# Reviewing an antibody Fv against UPF0235 protein Acel_0486

Target, Acel_0486 from Acidothermus cellulolyticus: MRLVIHVRPGSSRATVGGSHNGALIVAVREPAEHGRATDAALAAVAQAFGVPKSQVRLVSGATSRRKIIDVIDGDPVRLAELLAR

Starting Fv: VH: EVQLQESGPSLVKPSQTLSLTCSVTGDDDDDDFWSWIRKFPGNKLEYMGYIESDGKTYYHPSLKSRISITRDTSKNQHYLQLSSVTTEDTATYYCANNVLDYWGEGTLVTVSA VL: DIVLTQSPATLSVTPGDSVSLSCRASQSIEAELHWYQQKSHESPRLLIKYAKVRESGIPSRFSGSGSGTDFTLSINSVETEDFGMYFCQQNKKEPYTFGGGTKLEIK

Predicted structure:
Amino acid sequence: MRLVIHVRPGSSRATVGGSHNGALIVAVREPAEHGRATDAALAAVAQAFGVPKSQVRLVSGATSRRKIIDVIDGDPVRLAELLAR
Amino acid sequence: EVQLQESGPSLVKPSQTLSLTCSVTGDDDDDDFWSWIRKFPGNKLEYMGYIESDGKTYYHPSLKSRISITRDTSKNQHYLQLSSVTTEDTATYYCANNVLDYWGEGTLVTVSA
Amino acid sequence: DIVLTQSPATLSVTPGDSVSLSCRASQSIEAELHWYQQKSHESPRLLIKYAKVRESGIPSRFSGSGSGTDFTLSINSVETEDFGMYFCQQNKKEPYTFGGGTKLEIK
């Protein structure tokens, strides 16, 4: 399942939920340095969808807060729930 | 809320370059990916391409030799250029975000001598 | 390229009828099929994303089903505001493609 996320690095707590211009908001505590925020965001998405981290892959946007990712075996109903938060 | 508005000439001559501007309002964030789509007479839709926040582009293979999508972050604008147009490029042109849930109003461009 | 074939091309109905619109993909796109409505002189409007997830603000009379290659948009009790064009769209693989559309018109 391919989707767009909006990453918020350096947040006070890690959360997955809500939307910004159609993208799923992914807040992480890690800073936007050396791919740390990106790695944390992929892990947080995996946890939110209940899939292994290896099934969440970056497709594009490595240097951007807005990223296209693939959640292998991701549930679209779960995505809708997360977007609505 | 994001709003998009296309602008540019409504009439272009064959062999010229079609140039359109998309103006984005209500978006405080320059990180979005922006898309161009066109609708031909007869209701056929074609996804033309997108531009990422860092300026990387994707173009439909059939347009790759003629299309350029660019952006000016300081103006909250992105641009479509399509070179060497023919009457077959007559269409309504839309800009949209990458997930295609926010669309501009569209602008009809006619290619005619 | 992934070809999306929509049928029928035109569907003539009376308000209050229930209808189903078909979209068939030339190869599996899993659930990555999205439905749009476009009325005359308007921009496309997203109705259903990921085959079955209704977009916020879309009436519950619209529903989507299917996965793989065969997808259906259903409209229970068509209202006069529902007449127009309906397109399916896939973003599983570039180039992203649209179906040829189904025109829903008053009988």
């Amino acid at each position: 399942m391919r989707l767009v996320i909006h990453v918020r690095p350096g947040s006070s707590r890690a959360t997955v939920g809500g939307s910004h211009n159609g993208a799923l908001i992914v807040a992480v505590r890690e800073p936007a340095e050396h791919g740390r925020a990106t790695d944390a965001a992929l892990a947080a998405v995996a946890q939110a969808f209940g899939v292994p981290k290896s099934q969440v892959r970056l497709v594009s946007g490595a240097t951007s807060r807005r990223k296209i990712i693939d959640v292998i075996d991701g549930d679209p109903v779960r995505l809708a729930e997360l977007l609505a938060r | 809320e994001v709003q998009l508005q296309e602008s540019g000439p409504s009439l272009v001559k064959p062999s010229q370059t079609l140039s359109l501007t998309c103006s984005v309002t209500g978006d405080d964030d320059d990180d979005d990916f922006w898309s161009w789509i066109r609708k031909f007479p007869g209701n056929k839709l074609e996804y033309m391409g997108y531009i990422e926040s860092d300026g990387k582009t994707y173009y439909h293979p059939s347009l790759k030799s003629r299309i350029s999508i660019t952006r000016d972050t300081s103006k909250n604008q992105h641009y479509l250029q399509l070179s060497s147009v023919t009457t077959e490029d007559t269409a309504t042109y839309y800009c949209a975000n990458n997930v295609l849930d926010y669309w501009g109003e569209g602008t009809l461009v006619t290619v005619s001598a | 390229d992934i070809v999306l074939t929509q049928s029928p091309a035109t569907l003539s109905v009376t308000p209050g009828d229930s209808v189903s619109l078909s979209c068939r993909a030339s190869q599996s796109i899993e659930a990555e099929l999205h439905w749009y409505q476009q009325k005359s002189h308007e921009s496309p409007r997203l109705l259903i994303k990921y085959a079955k997830v209704r977009e916020s603000g879309i009436p519950s009379r619209f529903s989507g089903s299917g996965s793989g290659t065969d997808f259906t948009l259903s409209i229970n009790s068509v209202e006069t505001e529902d007449f127009g064009m309906y397109f399916c769209q896939q973003n599983k693989k570039e180039p992203y493609t649209f179906g040829g559309g189904t025109k829903l018109e008053i009988k």

The site spanned the target's first strand (Met1 to His6), the region around Asn21, the stretch from Ser60 to Asp70, and a helix bearing Pro76, Leu79 and Ala80. Initially, VH faced Asn21, Ser64 and Arg66, while VL met Met1, Arg2 and the helix. All structures and binding outcomes here were computed, and none was measured.

Numbering is sequential along each chain. Binder residues and substitutions carry VH or VL, and unlabelled residues are the target's.

## The VH loops at Asn21 and Arg66

The first mutant was VH D30S/D32E/N98D/D101E. VH Asp32 had formed a salt bridge with Arg66, VH Asn98 and VH Asp101 had only grazed the target, and VH Asp30 had no stable contact. The combination was predicted to improve binding and became the best design so far. VH Glu32 kept the bridge and hydrogen-bonded to Asn21, VH Asp98 also paired with Arg66, and VH Glu101 bonded to the Gly22 backbone. These added polar contacts may explain the gain, though no substitution could be credited alone.

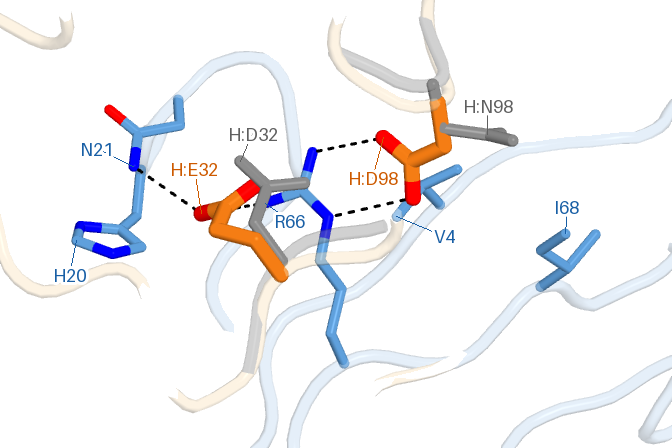
VH D32E/N98D near Asn21 and Arg66, with old side chains gray, new ones orange and target residues blue. These views use one predicted model apiece and draw its polar contacts as dashes; some don't hold up in repeat predictions, and the text doesn't count them.

VH Y50H/E101S/Y102F replaced that partner of Gly22, along with VH Tyr50, which brushed Ser60 and Ile68, and VH Tyr102, which rested on Asn21. This was predicted to be helpful and was carried forward. VH Phe102 stayed on Asn21, while the other two new residues made little or no contact. The benefit may have been indirect, since VH Asp29 and VH Asp31 now engaged Arg65.

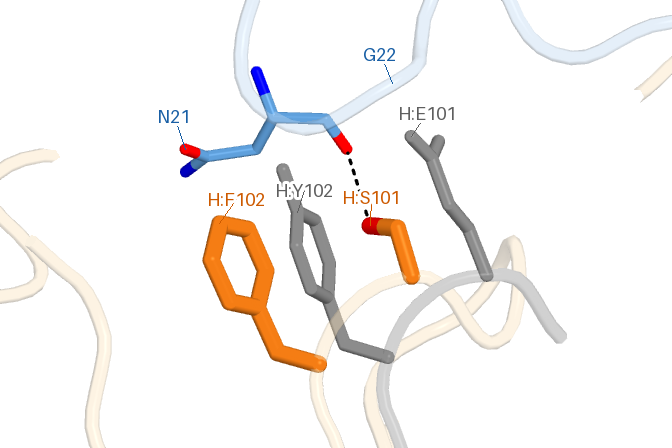
VH E101S/Y102F beside Asn21 and Gly22.

In VH D31L/F102P, the residues replaced were an aspartate bonded to Ser64 and the Arg65 backbone, and the ring on Asn21. The pair was predicted to be highly damaging and was dropped. No reliable complex emerged, leaving no contacts to interpret, although proline could have distorted CDR-H3.

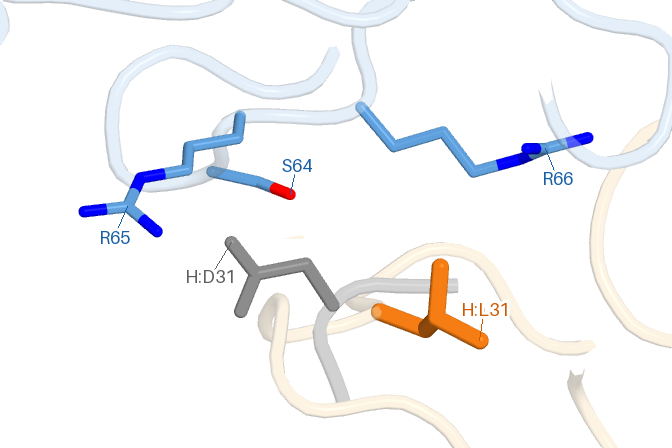
VH D31L with Ser64, Arg65 and Arg66.

## The first strand and the Ser60 to Asp70 stretch

VL E32N changed a glutamate that lay against Met1 and Arg2 and bonded to the Arg2 backbone. This single substitution was predicted to improve binding greatly, giving a new best design so far. VL Asn32 preserved the bond, and the VL Lys92 backbone gained one to Arg2. The glutamate had sat near Asp70 in the starting design, so a shorter, neutral amide plausibly served the strand without repulsion, although VL Glu30 now approached Asp70.

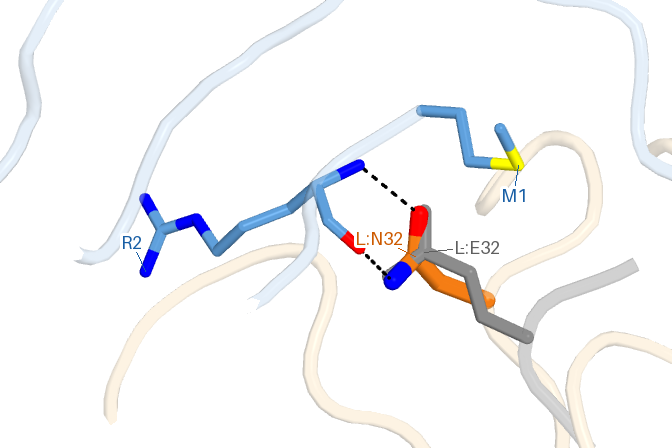
VL E32N against Met1 and Arg2.

Next, VH S30Y/D31Q was combined with VL N91E. VH Asp31 had held Ser64 and Arg65, whereas VH Ser30 and VL Asn91 made only glancing contacts. The prediction was of severely impaired binding, and the mutant was set aside. The Fv shifted, VH Gln31 bonded to Arg66, and VH Glu32 lost its packing on Asn21 and Arg66, suggesting that CDR-H1 had been unseated.

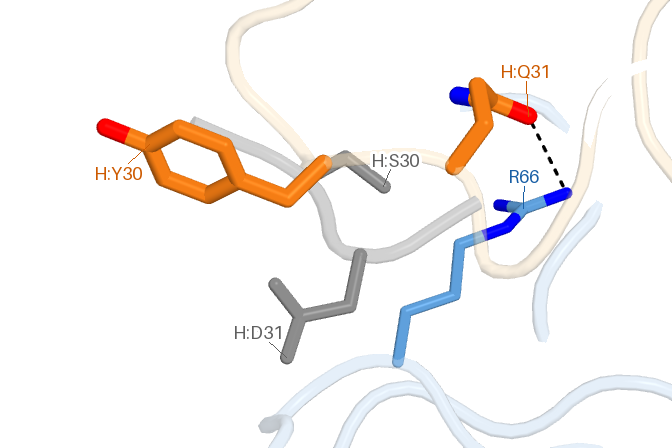
VH S30Y/D31Q near Arg66, with the old binder laid onto the new pose.

VH E52H/D98Y exchanged two acids, the first hydrogen-bonded to Ser60 and the second paired with Arg66. It was predicted to be harmful and was not kept. VH His52 bonded to Ser64 and the Arg66 backbone, and VH Tyr98 lay on Val4 and Ile68. These contacts apparently did not repay the original ones, or the bonds also lost to Asn21 and Thr63.

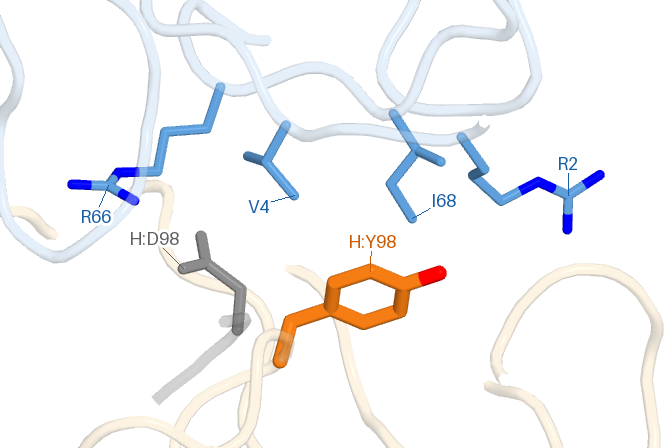
VH D98Y among Arg2, Val4, Arg66 and Ile68.

Another mutant joined VH D28N/S30G/E52S to VL E94Y. VH Asp28 and VH Ser30 had been marginal, but VH Glu52 bonded to Ser60 and VL Glu94 formed a salt bridge with Arg2. The set was predicted to impair binding and was discarded. The new VH residues found no lasting partners, VL Tyr94 merely skimmed Arg2 and Ile68, and VL Lys92 lost its bridge to Asp70. Fewer polar anchors were the likely cost.

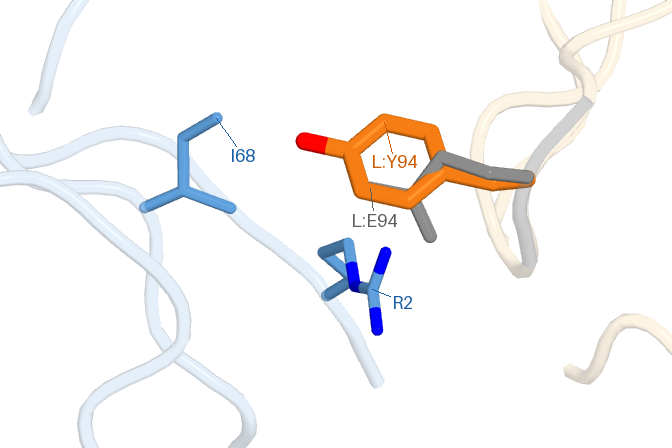
VL E94Y near Arg2 and Ile68.

## Asn21, Arg66 and the VL contacts

VH E32Q neutralized the glutamate that bonded to Asn21 and paired with Arg66. It was predicted to be tolerated, with no real gain, so the glutamate stayed. VH Gln32 still packed against both residues and hydrogen-bonded to Arg66. Reach and polarity therefore seemed to matter more here than charge.

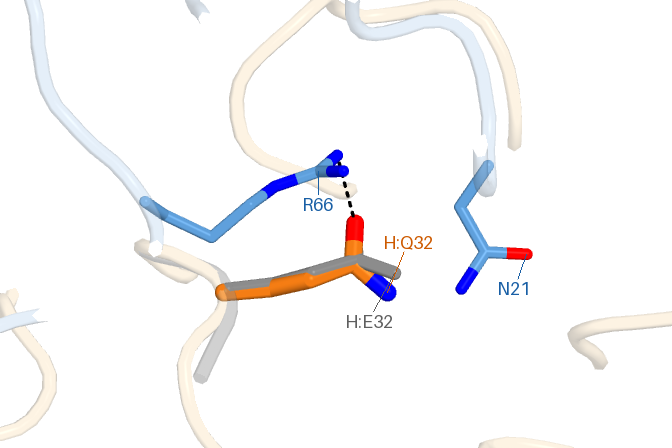
VH E32Q between Asn21 and Arg66.

VH S30M/S101D/F102V came with VL Y50D. The two serines had hardly touched the target, VH Phe102 lay on Asn21, and VL Tyr50 covered Met1, Leu3 and Leu79. Predicted to be very harmful, this mutant was abandoned. None of the new VH residues held a contact, and VL Asp50 reached only Met1 and Pro76. A small, charged side chain probably covered this hydrophobic patch poorly.

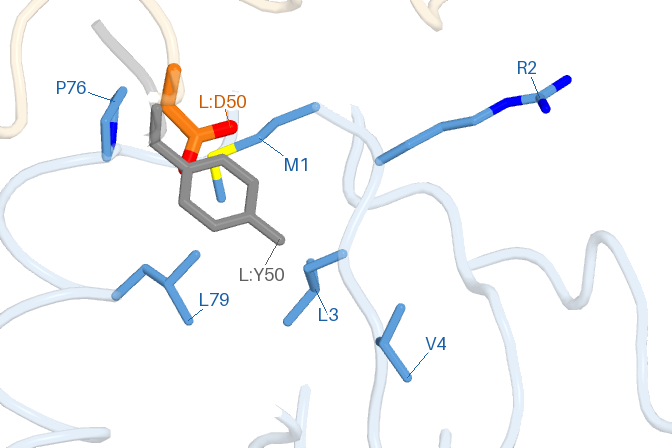
VL Y50D facing Met1, Leu3, Pro76 and Leu79.

VH E32D with VL N32E restored two starting residues, replacing the glutamate across Asn21 and Arg66 and the asparagine on the Arg2 backbone. Binding was predicted to be much impaired, and neither was retained. VH Asp32 kept Arg66 but fell short of Asn21. VL Glu32 made no backbone bond, and the VL Glu30 bond to Met1 and the VL Lys92 bond to Arg2 disappeared. Given the earlier effect of VL E32N alone, its reversal probably explained much of the loss.

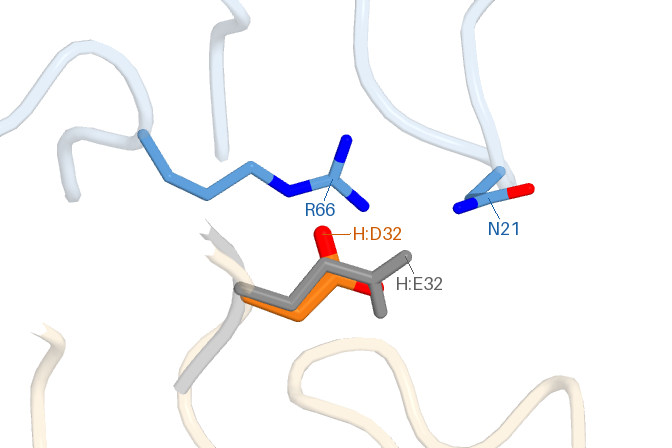
VH E32D with Asn21 and Arg66.

VH F102L swapped the ring on Asn21 for an aliphatic side chain. The change was predicted to be harmless but no better, and was not adopted. VH Leu102 packed on Asn21 too, implying that aromaticity was unnecessary.

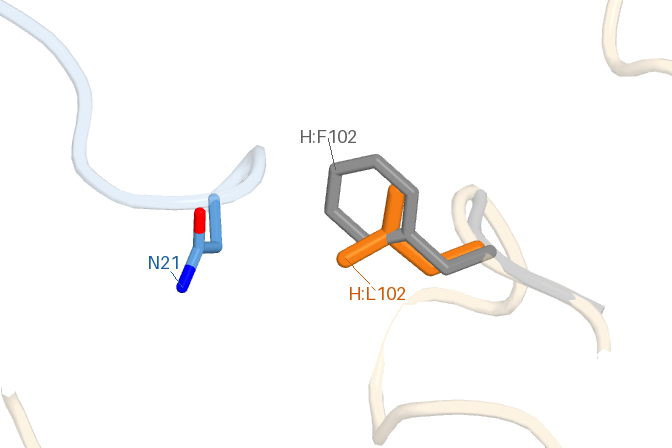
VH F102L next to Asn21.

VH E32W was paired with VL V53L, altering the partner of Asn21 and Arg66 and a valine that touched Ala80. This was predicted to be damaging, and the best design so far stood. VL Leu53 still met Ala80, while VH Trp32 kept only packing on Asn21. Losing the polar link to Arg66 was the likelier cause.

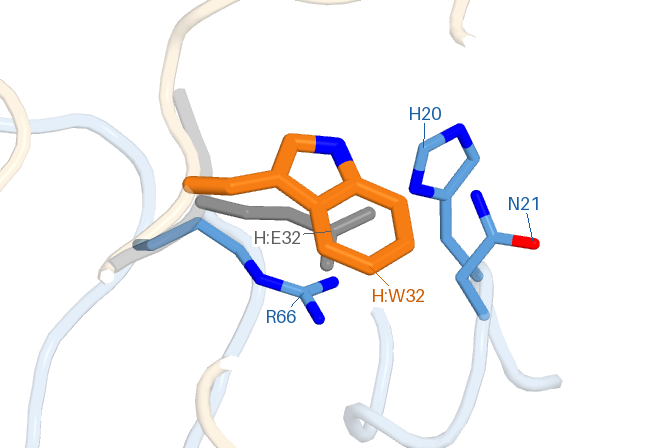
VH E32W near His20, Asn21 and Arg66.

## The helix face and the polar contacts around it

VH E32M/D98S/S101E with VL Y50W replaced two acids paired with Arg66, a serine grazing Asn21, and the tyrosine over Met1, Leu3 and Leu79. The result was predicted to impair binding sharply and was rejected. VL Trp50 kept those contacts and added Pro76 and the Arg2 backbone, and VH Glu101 bonded to Gly22. However, neither VH Met32 nor VH Ser98 bonded to Arg66, which may have outweighed the additions. The tryptophan's own effect remained unresolved.

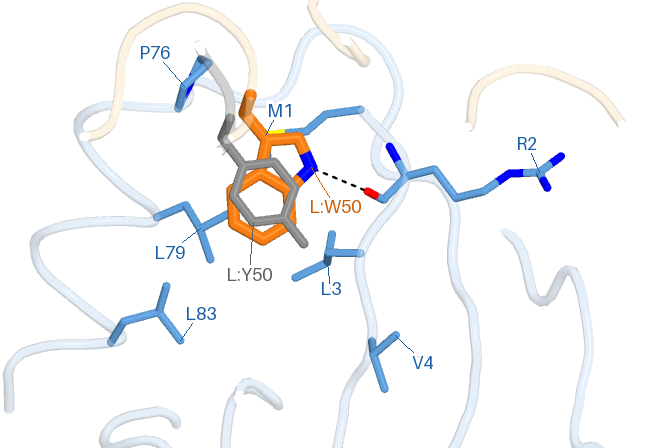
VL Y50W over Met1, Leu3, Pro76 and Leu79.

In VH S30F/D31F/F102W with VL Y96E, the outgoing residues were a peripheral serine, the aspartate at Ser64 and Arg65, the ring on Asn21, and a tyrosine hydrogen-bonded to Arg2. The mutant was predicted to be strongly damaging and went no further. VH Phe31 lay on His6, Asn21 and Arg66, perhaps crowding out VH Glu32, which lost its packing there. The other new residues made little contact, and VL Glu96 did not pair with Arg2 despite its opposite charge.

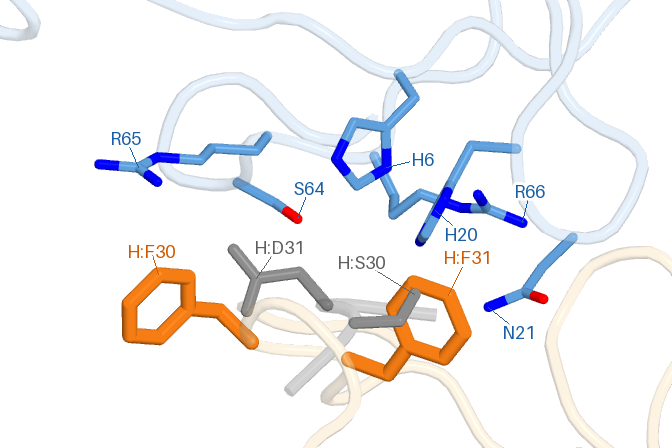
VH S30F/D31F near His6, Asn21, Arg65 and Arg66.

VH S101K with VL Y50R/Y96E changed the serine near Asn21 and the tyrosines on the hydrophobic patch and Arg2. Predicted to be severely harmful, it was also dropped. The complex could not be modelled with confidence, so no contacts explained the result, though arginine would be expected to suit that patch poorly.

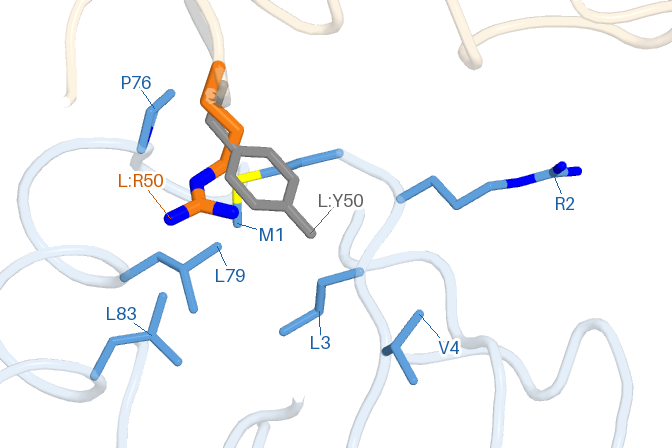
VL Y50R with Met1, Leu3, Pro76 and Leu79.

VL K52L/V53I altered a lysine without a stable contact and the valine on Ala80. The pair was predicted to be advantageous and was kept. VL Leu52 settled on Pro76, and VL Ile53 reached Leu79 as well as Ala80. Together they probably buried more of the helix's nonpolar face.

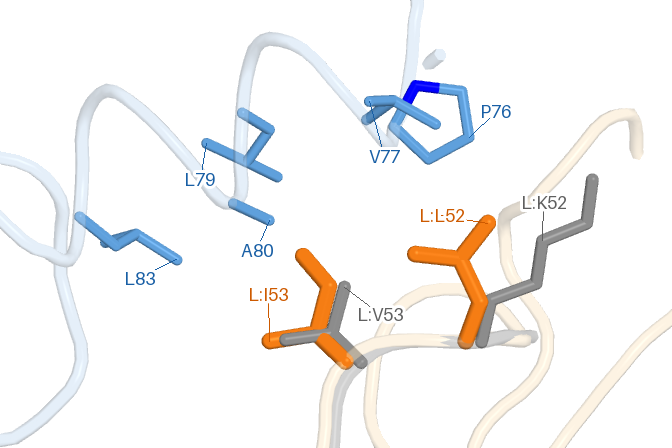
VL K52L/V53I along Pro76, Leu79 and Ala80.

## The whole interface

That mutant was the best overall, carrying VH D30S/D32E/Y50H/N98D/D101S/Y102F and VL E32N/K52L/V53I. Its interface was confidently modelled, and it was predicted to bind far better than the starting Fv.

Final Fv: VH: EVQLQESGPSLVKPSQTLSLTCSVTGDDDSDEFWSWIRKFPGNKLEYMGHIESDGKTYYHPSLKSRISITRDTSKNQHYLQLSSVTTEDTATYYCANDVLSFWGEGTLVTVSA VL: DIVLTQSPATLSVTPGDSVSLSCRASQSIEANLHWYQQKSHESPRLLIKYALIRESGIPSRFSGSGSGTDFTLSINSVETEDFGMYFCQQNKKEPYTFGGGTKLEIK

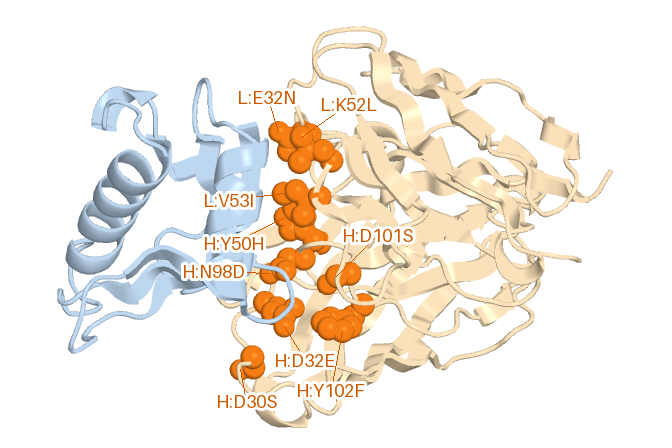
The final complex, with the target pale blue, the binder pale orange and side chains that differ from the start as orange spheres.

The predictions favored polar VH contacts around Asn21 and Arg66: glutamate or glutamine at VH 32, supported by VH Asp98, with VH Asp31 at Arg65 and VH Glu52 at Ser60. Either phenylalanine or leucine served at VH 102. On the first strand, the clearest single preference was for a neutral asparagine at VL 32, while VL Glu94 and VL Tyr96 held Arg2. The hydrophobic patch and helix suited VL Tyr50, VL Leu52 and VL Ile53.

The predictions argued against glutamate at VL 32. More tentatively, because these changes came in groups, they disfavored bulky hydrophobic residues at VH 30 to 32, charge at VL 50, and giving up the polar partners of Arg2 and Arg66.